The target is the Prop effector from Enterobacteriaceae: MTKRQRKNRKRINRLVEHWPELFNREKPQPLKVEIPDDLIQAIAIRELAFSAGALRAAVASYVQSPRYYRALMAGGARYDLKGQPCGEMTPQEQKEAETRLMVLNDRQKARKPR

The starting binder is a nanobody, numbered sequentially along its chain: EVQLVESGGGLVQPGGSLRLSCAASGFDFSNYYMSWVRQAPGKGLEWVAVISGRSKTIDYVDSVKGRFTISRDNAKKSLYLQMNSLRAEDTAVYYCARDPFWTPGDFDEDLVVRGQGTLVTVSS

Predicted structure:
């Protein structure tokens, strides 16, 4: 496991720890588009030791993963902090997710030792 | 087709100012977080600033806080970076970047949707 992969795993684990109803490492679901704004507000209300910069990095790691892009490709609803549906994936968003997944898959093939 | 076109770069003396602009098209601009990222000669991409779709969330890399201001005009589908008190270390190609979320600090250049960039040179 690369240094980047270890960093990303730690970031995602922090999200799951604080918001287990929304974040799921193995079966992610599409997030509300502006979910980071809601998360920043939730950190302030709950007085969590989770800086805005660390949060943004954690969310970025979660949404730029193959599992997340597969969830977007499947379509369906987007979910808010409470795990409630709050919008729908569009066909364009699903197509963009497919393209991004292809980039990640090609990168992963190039990096794996044989 | 998604397009991002940066402009406003140039040669400026230390302590000077520049205003960068980015014209966006081909997507629902107001629904996306937008960022400025930069690439200094011989270096990788560095995240500089981010702004949410409705400008509720704004953040900067520490080295530019107090000197740079990110803003957007959703009606004009435009992103801006006001750069004041410029330093030699700010010399870079600056890119306007689209992302459904932002990626400060650990920017993934293979996944970022960005324009061709605009060169800022800070030199006496």
């Amino acid at each position: 496991m690369t240094k980047r992969q270890r960093k990303n795993r730690k970031r995602i684990n922090r999200l799951v720890e604080h918001w287990p109803e929304l974040f799921n490492r193995e079966k992610p679901q599409p997030l509300k588009v502006e979910i980071p704004d809601d998360l920043i507000q939730a950190i302030a209300i709950r007085e969590l030791a989770f800086s805005a910069g660390a949060l943004r990095a954690a969310v970025a790691s979660y949404v730029q993963s193959p599992r997340y892009y597969r969830a977007l490709m499947a379509g369906g609803a987007r979910y808010d902090l409470k795990g409630q549906p709050c919008g729908e994936m569009t066909p364009q968003e699903q197509k963009e997710a497919e393209t991004r997944l292809m980039v990640l898959n090609d990168r992963q093939k190039a990096r794996k030792p044989r | 087709e998604v397009q991002l076109v940066e402009s406003g770069g140039g040669l400026v003396q230390p302590g000077g100012s520049l205003r960068l602009s980015c014209a966006a098209s081909g997507f629902d601009f107001s629904n996306y977080y937008m960022s400025w990222v930069r690439q200094a000669p011989g270096k990788g991409l560095e995240w500089v600033a981010v702004i949410s779709g409705r400008s509720k969330t704004i953040d900067y890399v520490d080295s530019v806080k107090g000197r740079f201001t990110i803003s957007r005009d959703n009606a004009k589908k435009s992103l801006y970076l006001q750069m004041n008190s410029l330093r030699a270390e700010d010399t870079a190609v600056y890119y306007c970047a689209r992302d459904p979320f932002w990626t400060p600090g650990d920017f993934d250049e293979d996944l970022v949707v960005r324009g061709q960039g605009t060169l800022v040179t800070v030199s006496s």

Nothing here was measured in a lab: every structure and outcome is a computed prediction.

## Step 1: Arg54 and Trp102

Does the binder gain or lose affinity with phenylalanine in place of Arg54 and leucine in place of Trp102? Neither, by prediction. In the CDR2 loop, position 54 gives up its salt bridge to target Glu34. In CDR3, the tryptophan rests against target Pro36 and Arg56, while the smaller leucine only grazes that arginine. The contacts don't explain why these losses cost so little.

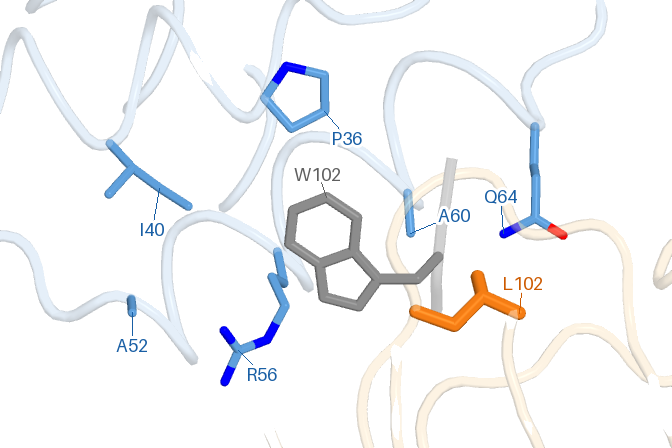
Leucine (new, orange) replaces Trp102 (old, gray) near target Pro36 and Arg56 (blue). Dashes in these pictures mark polar contacts in a single prediction; the text follows the consensus of the predictions, so the two can differ.

## Step 2: Asp99 and Thr103

Would binding strengthen with asparagine in place of Asp99 and isoleucine in place of Thr103? No, it is predicted to weaken, and the variant has no reliable placement. In the starting CDR3, Asp99 makes no lasting target contact and Thr103 sits against target Ala60. Isoleucine may crowd that spot, or Asp99 may support the loop's shape.

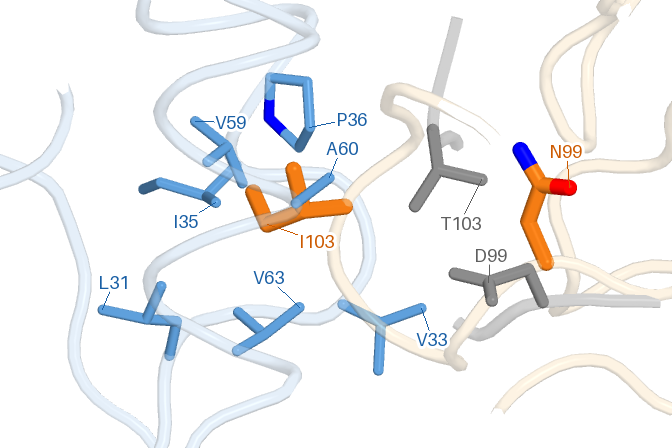
Ile103 and Asn99, overlaid on the earlier pose, appear with target Val59, Ala60 and Val63.

## Step 3: Thr57 and Trp102

Would alanine in place of Thr57 and phenylalanine in place of Trp102 make a better binder? No, an equivalent one is expected. Alanine removes a CDR2 hydrogen bond to target Asp37, and phenylalanine only brushes target Arg56 and Gln64. Neither original side chain seems essential here.

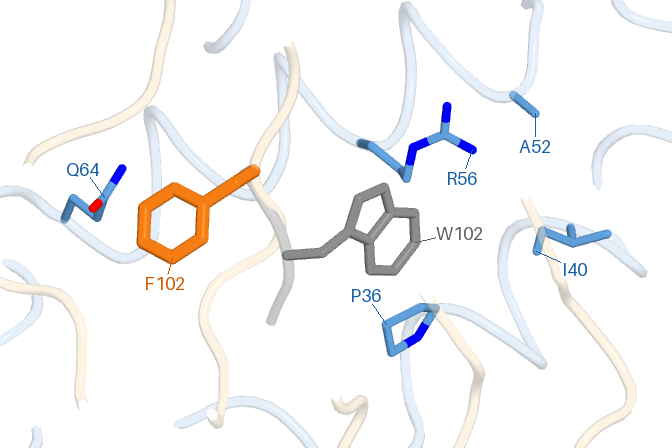
Phenylalanine replaces Trp102 near target Pro36, Arg56 and Gln64.

## Step 4: Lys56

What should we expect from arginine in place of Lys56? Predicted binding is comparable. This CDR2 lysine hardly reaches target Asp37, whereas arginine forms salt bridges with both Glu34 and Asp37. Such pairs may add little where water competes for the charges.

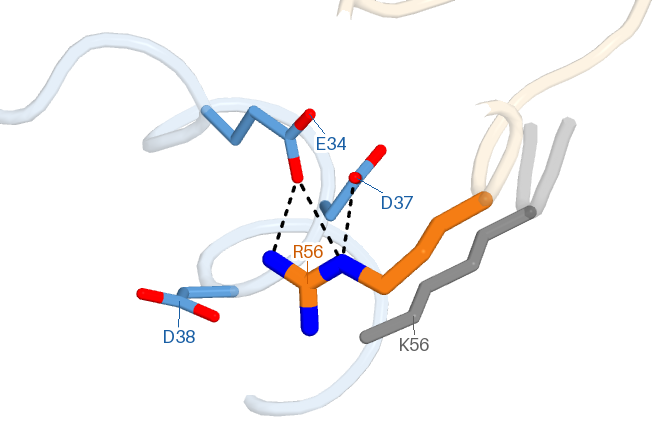
Arginine replaces Lys56 beside target Glu34, Asp37 and Asp38.

## Step 5: Ser30

Does leucine in place of Ser30 tighten the binder's hold? No, modelled binding stays roughly where it was. The CDR1 serine just skims target Glu34, and leucine finds no steady partner, suggesting a position on the fringe of the interface.

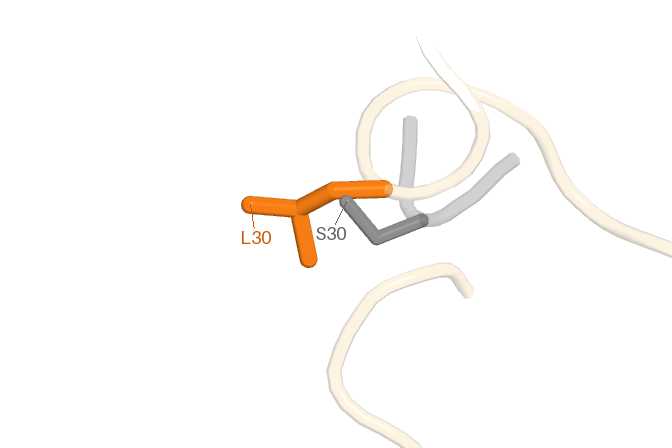
Leucine replaces Ser30, with no target residue near enough to draw.

## Step 6: Gly53 and Thr57

Is binding better or worse with proline in place of Gly53 and leucine in place of Thr57? Better, the prediction says, and this variant replaces the start as the current lead. Proline presses against target Glu34, which glycine scarcely met. Leucine trades the hydrogen bond to target Asp37 for packing across Pro36, Asp37 and Ile40. Added nonpolar contact from CDR2 plausibly helps, though neither swap can be credited alone.

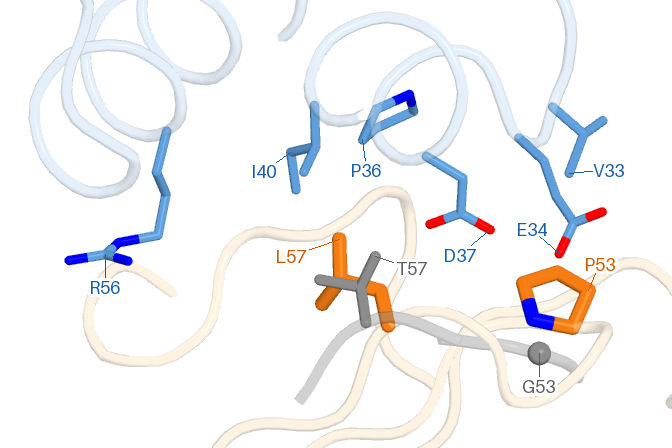
Leu57 and Pro53 replace threonine and glycine near target Glu34, Pro36, Asp37 and Ile40.

## Step 7: Gly26

Does threonine in place of Gly26 raise or lower affinity? Neither, as computed. This CDR1 position goes from a faint touch on target Gln92 to a backbone hydrogen bond with it, apparently too small an addition to matter.

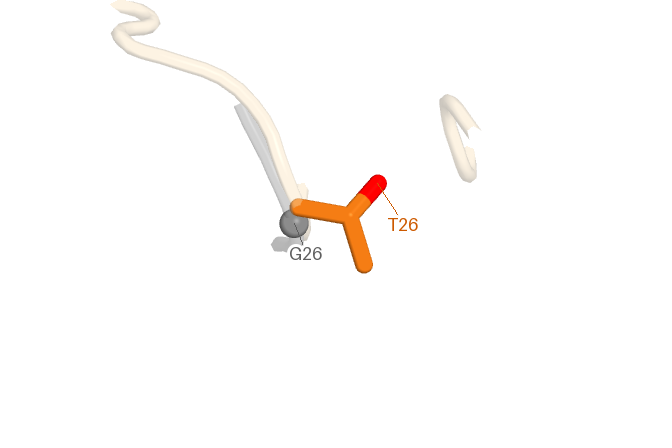
Threonine replaces Gly26, with no target residue within drawing range.

## Step 8: Lys56 and Pro100

If the binder carried arginine in place of Lys56 and valine in place of Pro100, would it bind more strongly? No, predicted binding is about the same. Arginine here only grazes target Asp37, as lysine does, and neither proline nor valine engages the target steadily from CDR3.

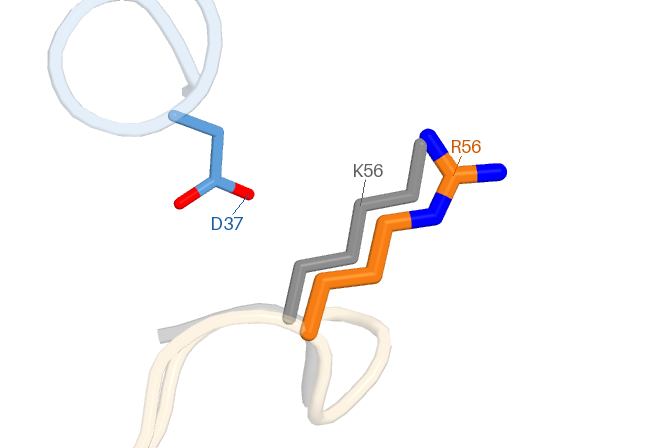
Arginine replaces Lys56 next to target Asp37.

## Step 9: Phe101 and Asp108

Do isoleucine in place of Phe101 and tyrosine in place of Asp108 give a better binder? No, a worse one is predicted, with no dependable pose. In the current lead's CDR3, Phe101 nestles among the target's hydrophobic Leu31, Val33, Ile35, Pro36 and Val63, while Asp108 pairs with target Arg107. Losing the ring, the charge or both could be responsible.

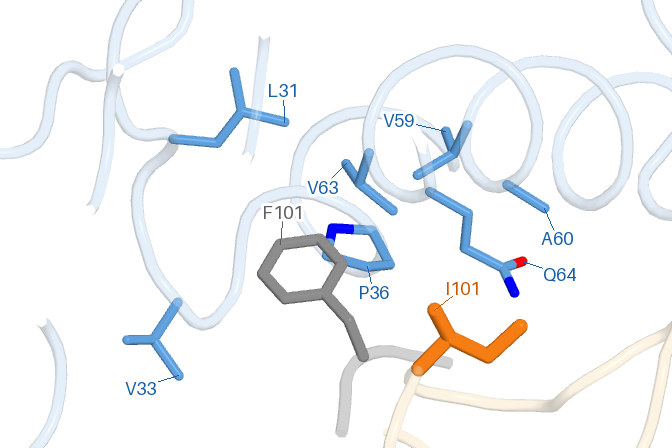
Isoleucine replaces Phe101 among target Leu31, Val33, Pro36 and Val63.

## Step 10: Asp59 and Asp110

How should lysine in place of Asp59 and arginine in place of Asp110 compare with the current lead? Predicted binding is severely impaired, and the binder cannot be placed with confidence. Asp59 in CDR2 forms a salt bridge with target Arg56, as Asp110 in CDR3 does with target Arg107. Reversing both charges probably turns attraction into repulsion.

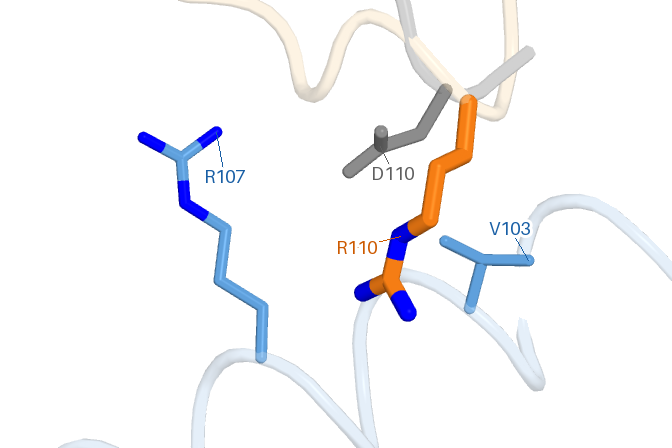
Arginine replaces Asp110 near target Val103 and Arg107.

## Step 11: Arg54

Does tryptophan in place of Arg54 strengthen the grip? No, the computed grip holds about level. Arginine lies against target Glu34 and pairs with its charge, while tryptophan makes only glancing contact. As in step 1, that salt bridge looks dispensable.

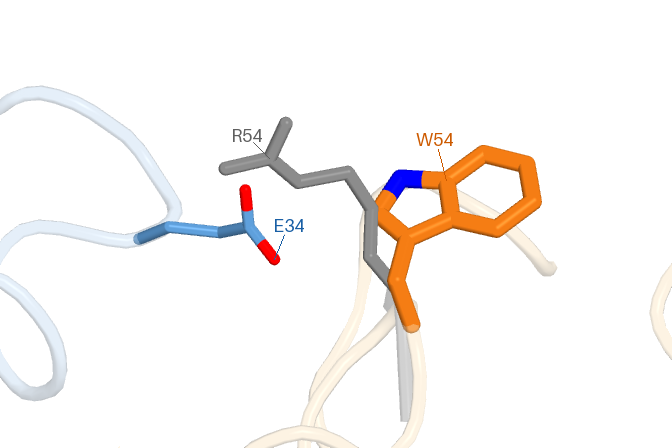
Tryptophan replaces Arg54 beside target Glu34.

## Step 12: Pro100

Does binding get worse or better with tyrosine in place of Pro100? Most likely neither, going by the prediction. Proline has no stable target contact, and tyrosine merely brushes target Arg100, so its ring seems to add little useful surface.

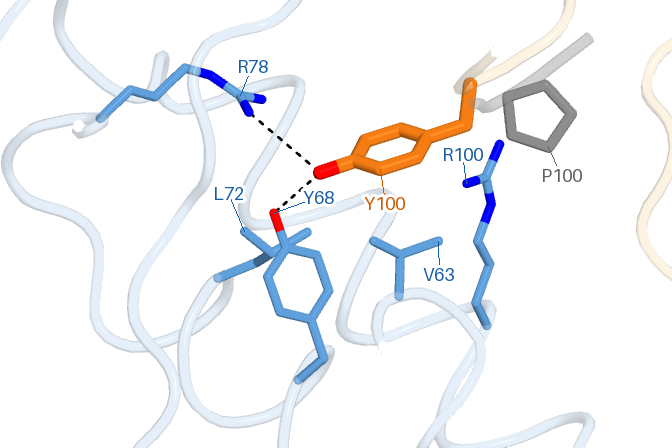
Tyrosine replaces Pro100 near target Tyr68, Leu72 and Arg100.

## Step 13: Trp102 and Asp106

Is affinity gained or lost with glutamine in place of Trp102 and serine in place of Asp106? It is predicted to drop. Tryptophan's packing against target Pro36, Ile40, Leu55 and Arg56 gives way to a backbone hydrogen bond with that arginine. Position 106, also in CDR3, skims target Gln64 either way. The binder shifts, and its Phe101 leaves target Leu31, Val33 and Ile35. Polar glutamine may suit this greasy patch poorly, but the serine could also be to blame.

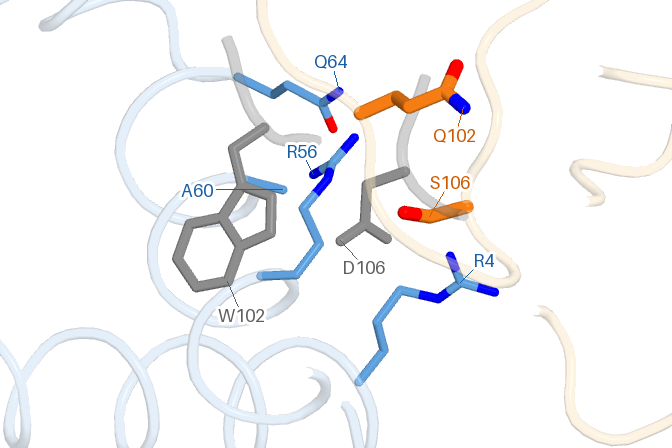
Gln102 and Ser106 appear with target Arg56, Ala60 and Gln64, the old binder overlaid on the new pose.

## Step 14: Ser52 and Arg54

Would phenylalanine in place of Ser52 and lysine in place of Arg54 make binding stronger? No, modelled binding weakens. Serine hardly meets target Asp37, whereas phenylalanine lies against Pro36 and Ile40. However, lysine loses the salt bridge to target Glu34, the pose moves, and the binder's Pro53 and Phe101 lose some existing contacts. Since position 54 tolerates other swaps, bulk at 52 is the likelier culprit, though it is not tested alone.

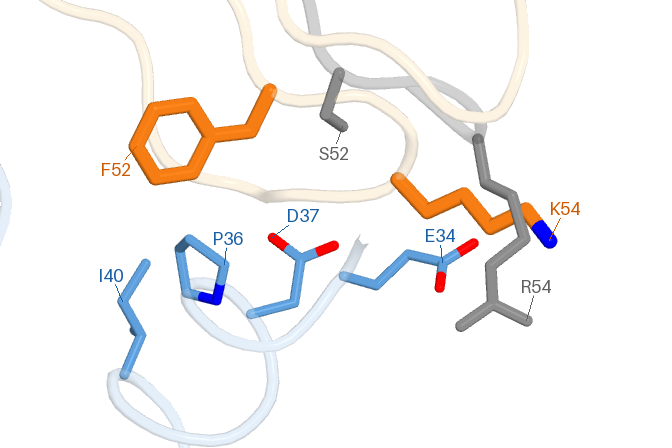
Phe52 and Lys54 replace serine and arginine near target Glu34, Pro36, Asp37 and Ile40.

## Step 15: Pro100

Would phenylalanine in place of Pro100 deliver a better binder? No, it is computed to be equivalent. Unlike proline, the ring settles against target Leu72, Glu93, Glu96 and Arg100. Why that brings no gain is unclear from the contacts.

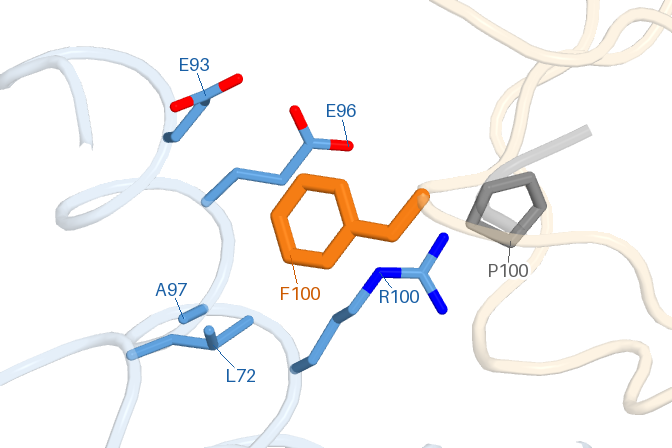
Phenylalanine replaces Pro100 among target Leu72, Glu93, Glu96 and Arg100.

## Step 16: Pro104

What is the expected effect of glycine in place of Pro104? Predicted binding improves greatly, making this the current lead. Proline leans on target Arg56, which glycine scarcely reaches, so the gains appear elsewhere. The binder's Tyr33 now packs against target Val33 and hydrogen-bonds to its backbone, and binder Trp102 reaches target Val59. Trading a rigid residue for a flexible one may let CDR3 seat itself better.

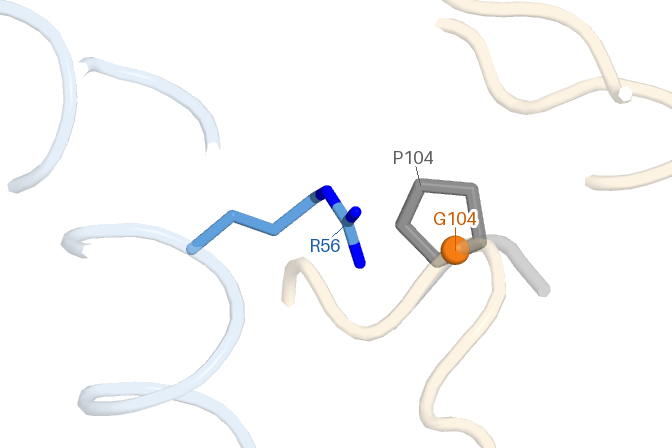
Glycine replaces Pro104 beside target Arg56.

## Step 17: Gly105

Does tyrosine in place of Gly105 firm up the hold? No, predicted binding hardly moves. Both residues just graze target Arg56, so this CDR3 position seems to have room for a ring but little use for one.

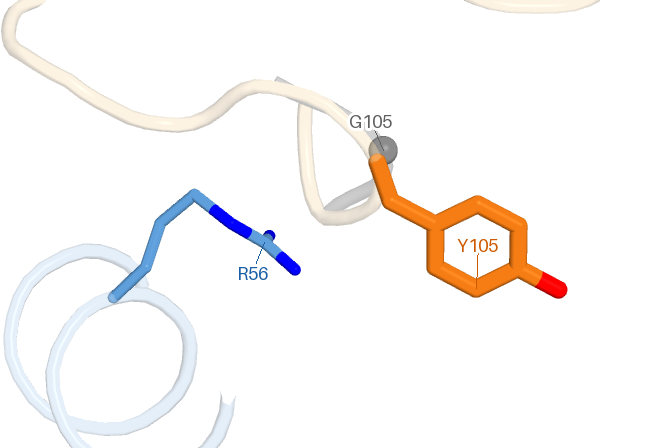
Tyrosine replaces Gly105 near target Arg56.

## Step 18: Asp106 and Val113

Is binding better or worse with serine in place of Asp106 and glycine in place of Val113? Far worse, by prediction. In the current lead, Asp106 forms salt bridges with target Arg11 and Arg56, rests on Ala57 and makes a backbone hydrogen bond to Gln64. Serine keeps only a light touch on that glutamine, the pose shifts, and binder Tyr33 lets go of target Val33. The lost charge is a plausible cause, but Val113, which only skims target Arg100, may brace CDR3 in a way glycine cannot.

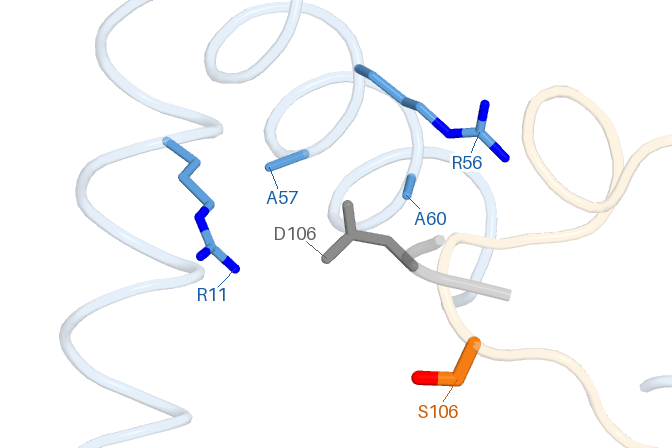
Serine replaces Asp106 near target Arg11, Arg56 and Ala57.

## Step 19: Lys56

Does the current lead gain or lose affinity with arginine in place of Lys56? It gains predicted affinity, and the swap is kept. Arginine lies against target Asp37, which lysine hardly touches. The same swap brings no gain in steps 4 and 8, so its value seems to depend on the surrounding design, in a way these contacts don't fully explain.

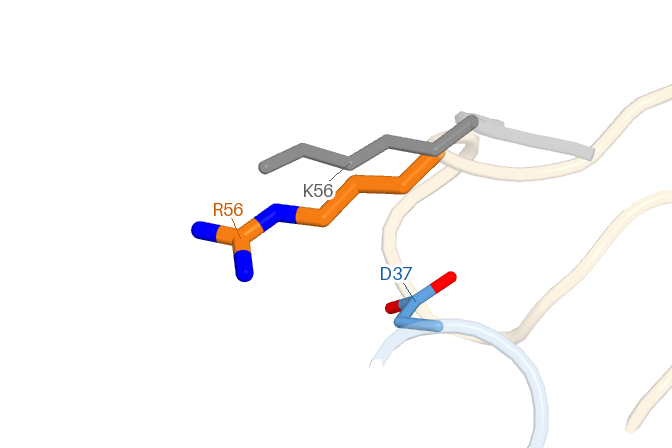
Arginine replaces Lys56 alongside target Asp37.

## What this target wants

The best design carries Pro53, Arg56, Leu57 and Gly104. It is predicted to bind far better than the start, with a confidently modelled interface: EVQLVESGGGLVQPGGSLRLSCAASGFDFSNYYMSWVRQAPGKGLEWVAVISPRSRLIDYVDSVKGRFTISRDNAKKSLYLQMNSLRAEDTAVYYCARDPFWTGGDFDEDLVVRGQGTLVTVSS

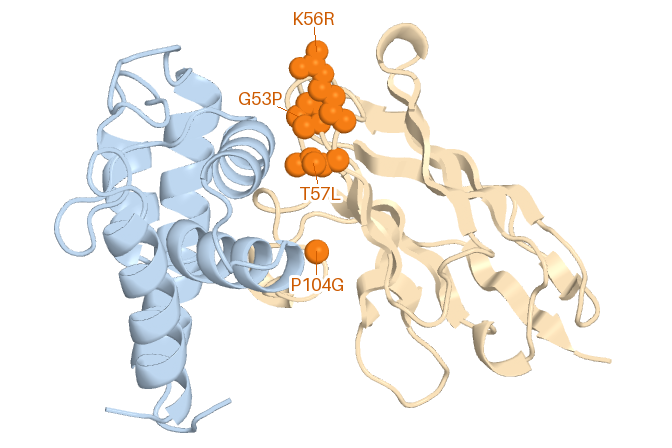
The final complex shows the target in pale blue and the binder in pale orange, with side chains changed from the start as orange spheres.

The predictions favor a hydrophobic center on the binder. Phe101 covers the target patch around Val33, Ile35 and Val63, with Tyr33 alongside, while Trp102 and Leu57 meet target Pro36 and Ile40. Leucine and phenylalanine also serve at 102 in the starting design.

Around that center, they favor complementary charges: binder Asp59 and Asp106 facing target Arg56, binder Asp108 and Asp110 facing target Arg107, and binder Arg98 facing target Glu96. The binder's Leu111 adds packing against target Val103 and Leu104. Glycine at binder position 104 gives the clearest single gain, and with it present, arginine at 56 helps too. Pro53 is favored in combination with Leu57.

The predictions argue against positive charges at binder positions 59 and 110, bulk at 52, a polar residue at 102, and disturbing Asp99, Phe101, Thr103, Asp106, Asp108 or Val113, although each warning comes from paired swaps. Binder positions 26, 30, 54, 100 and 105 accept changes without a predicted benefit, even when a swap adds contacts.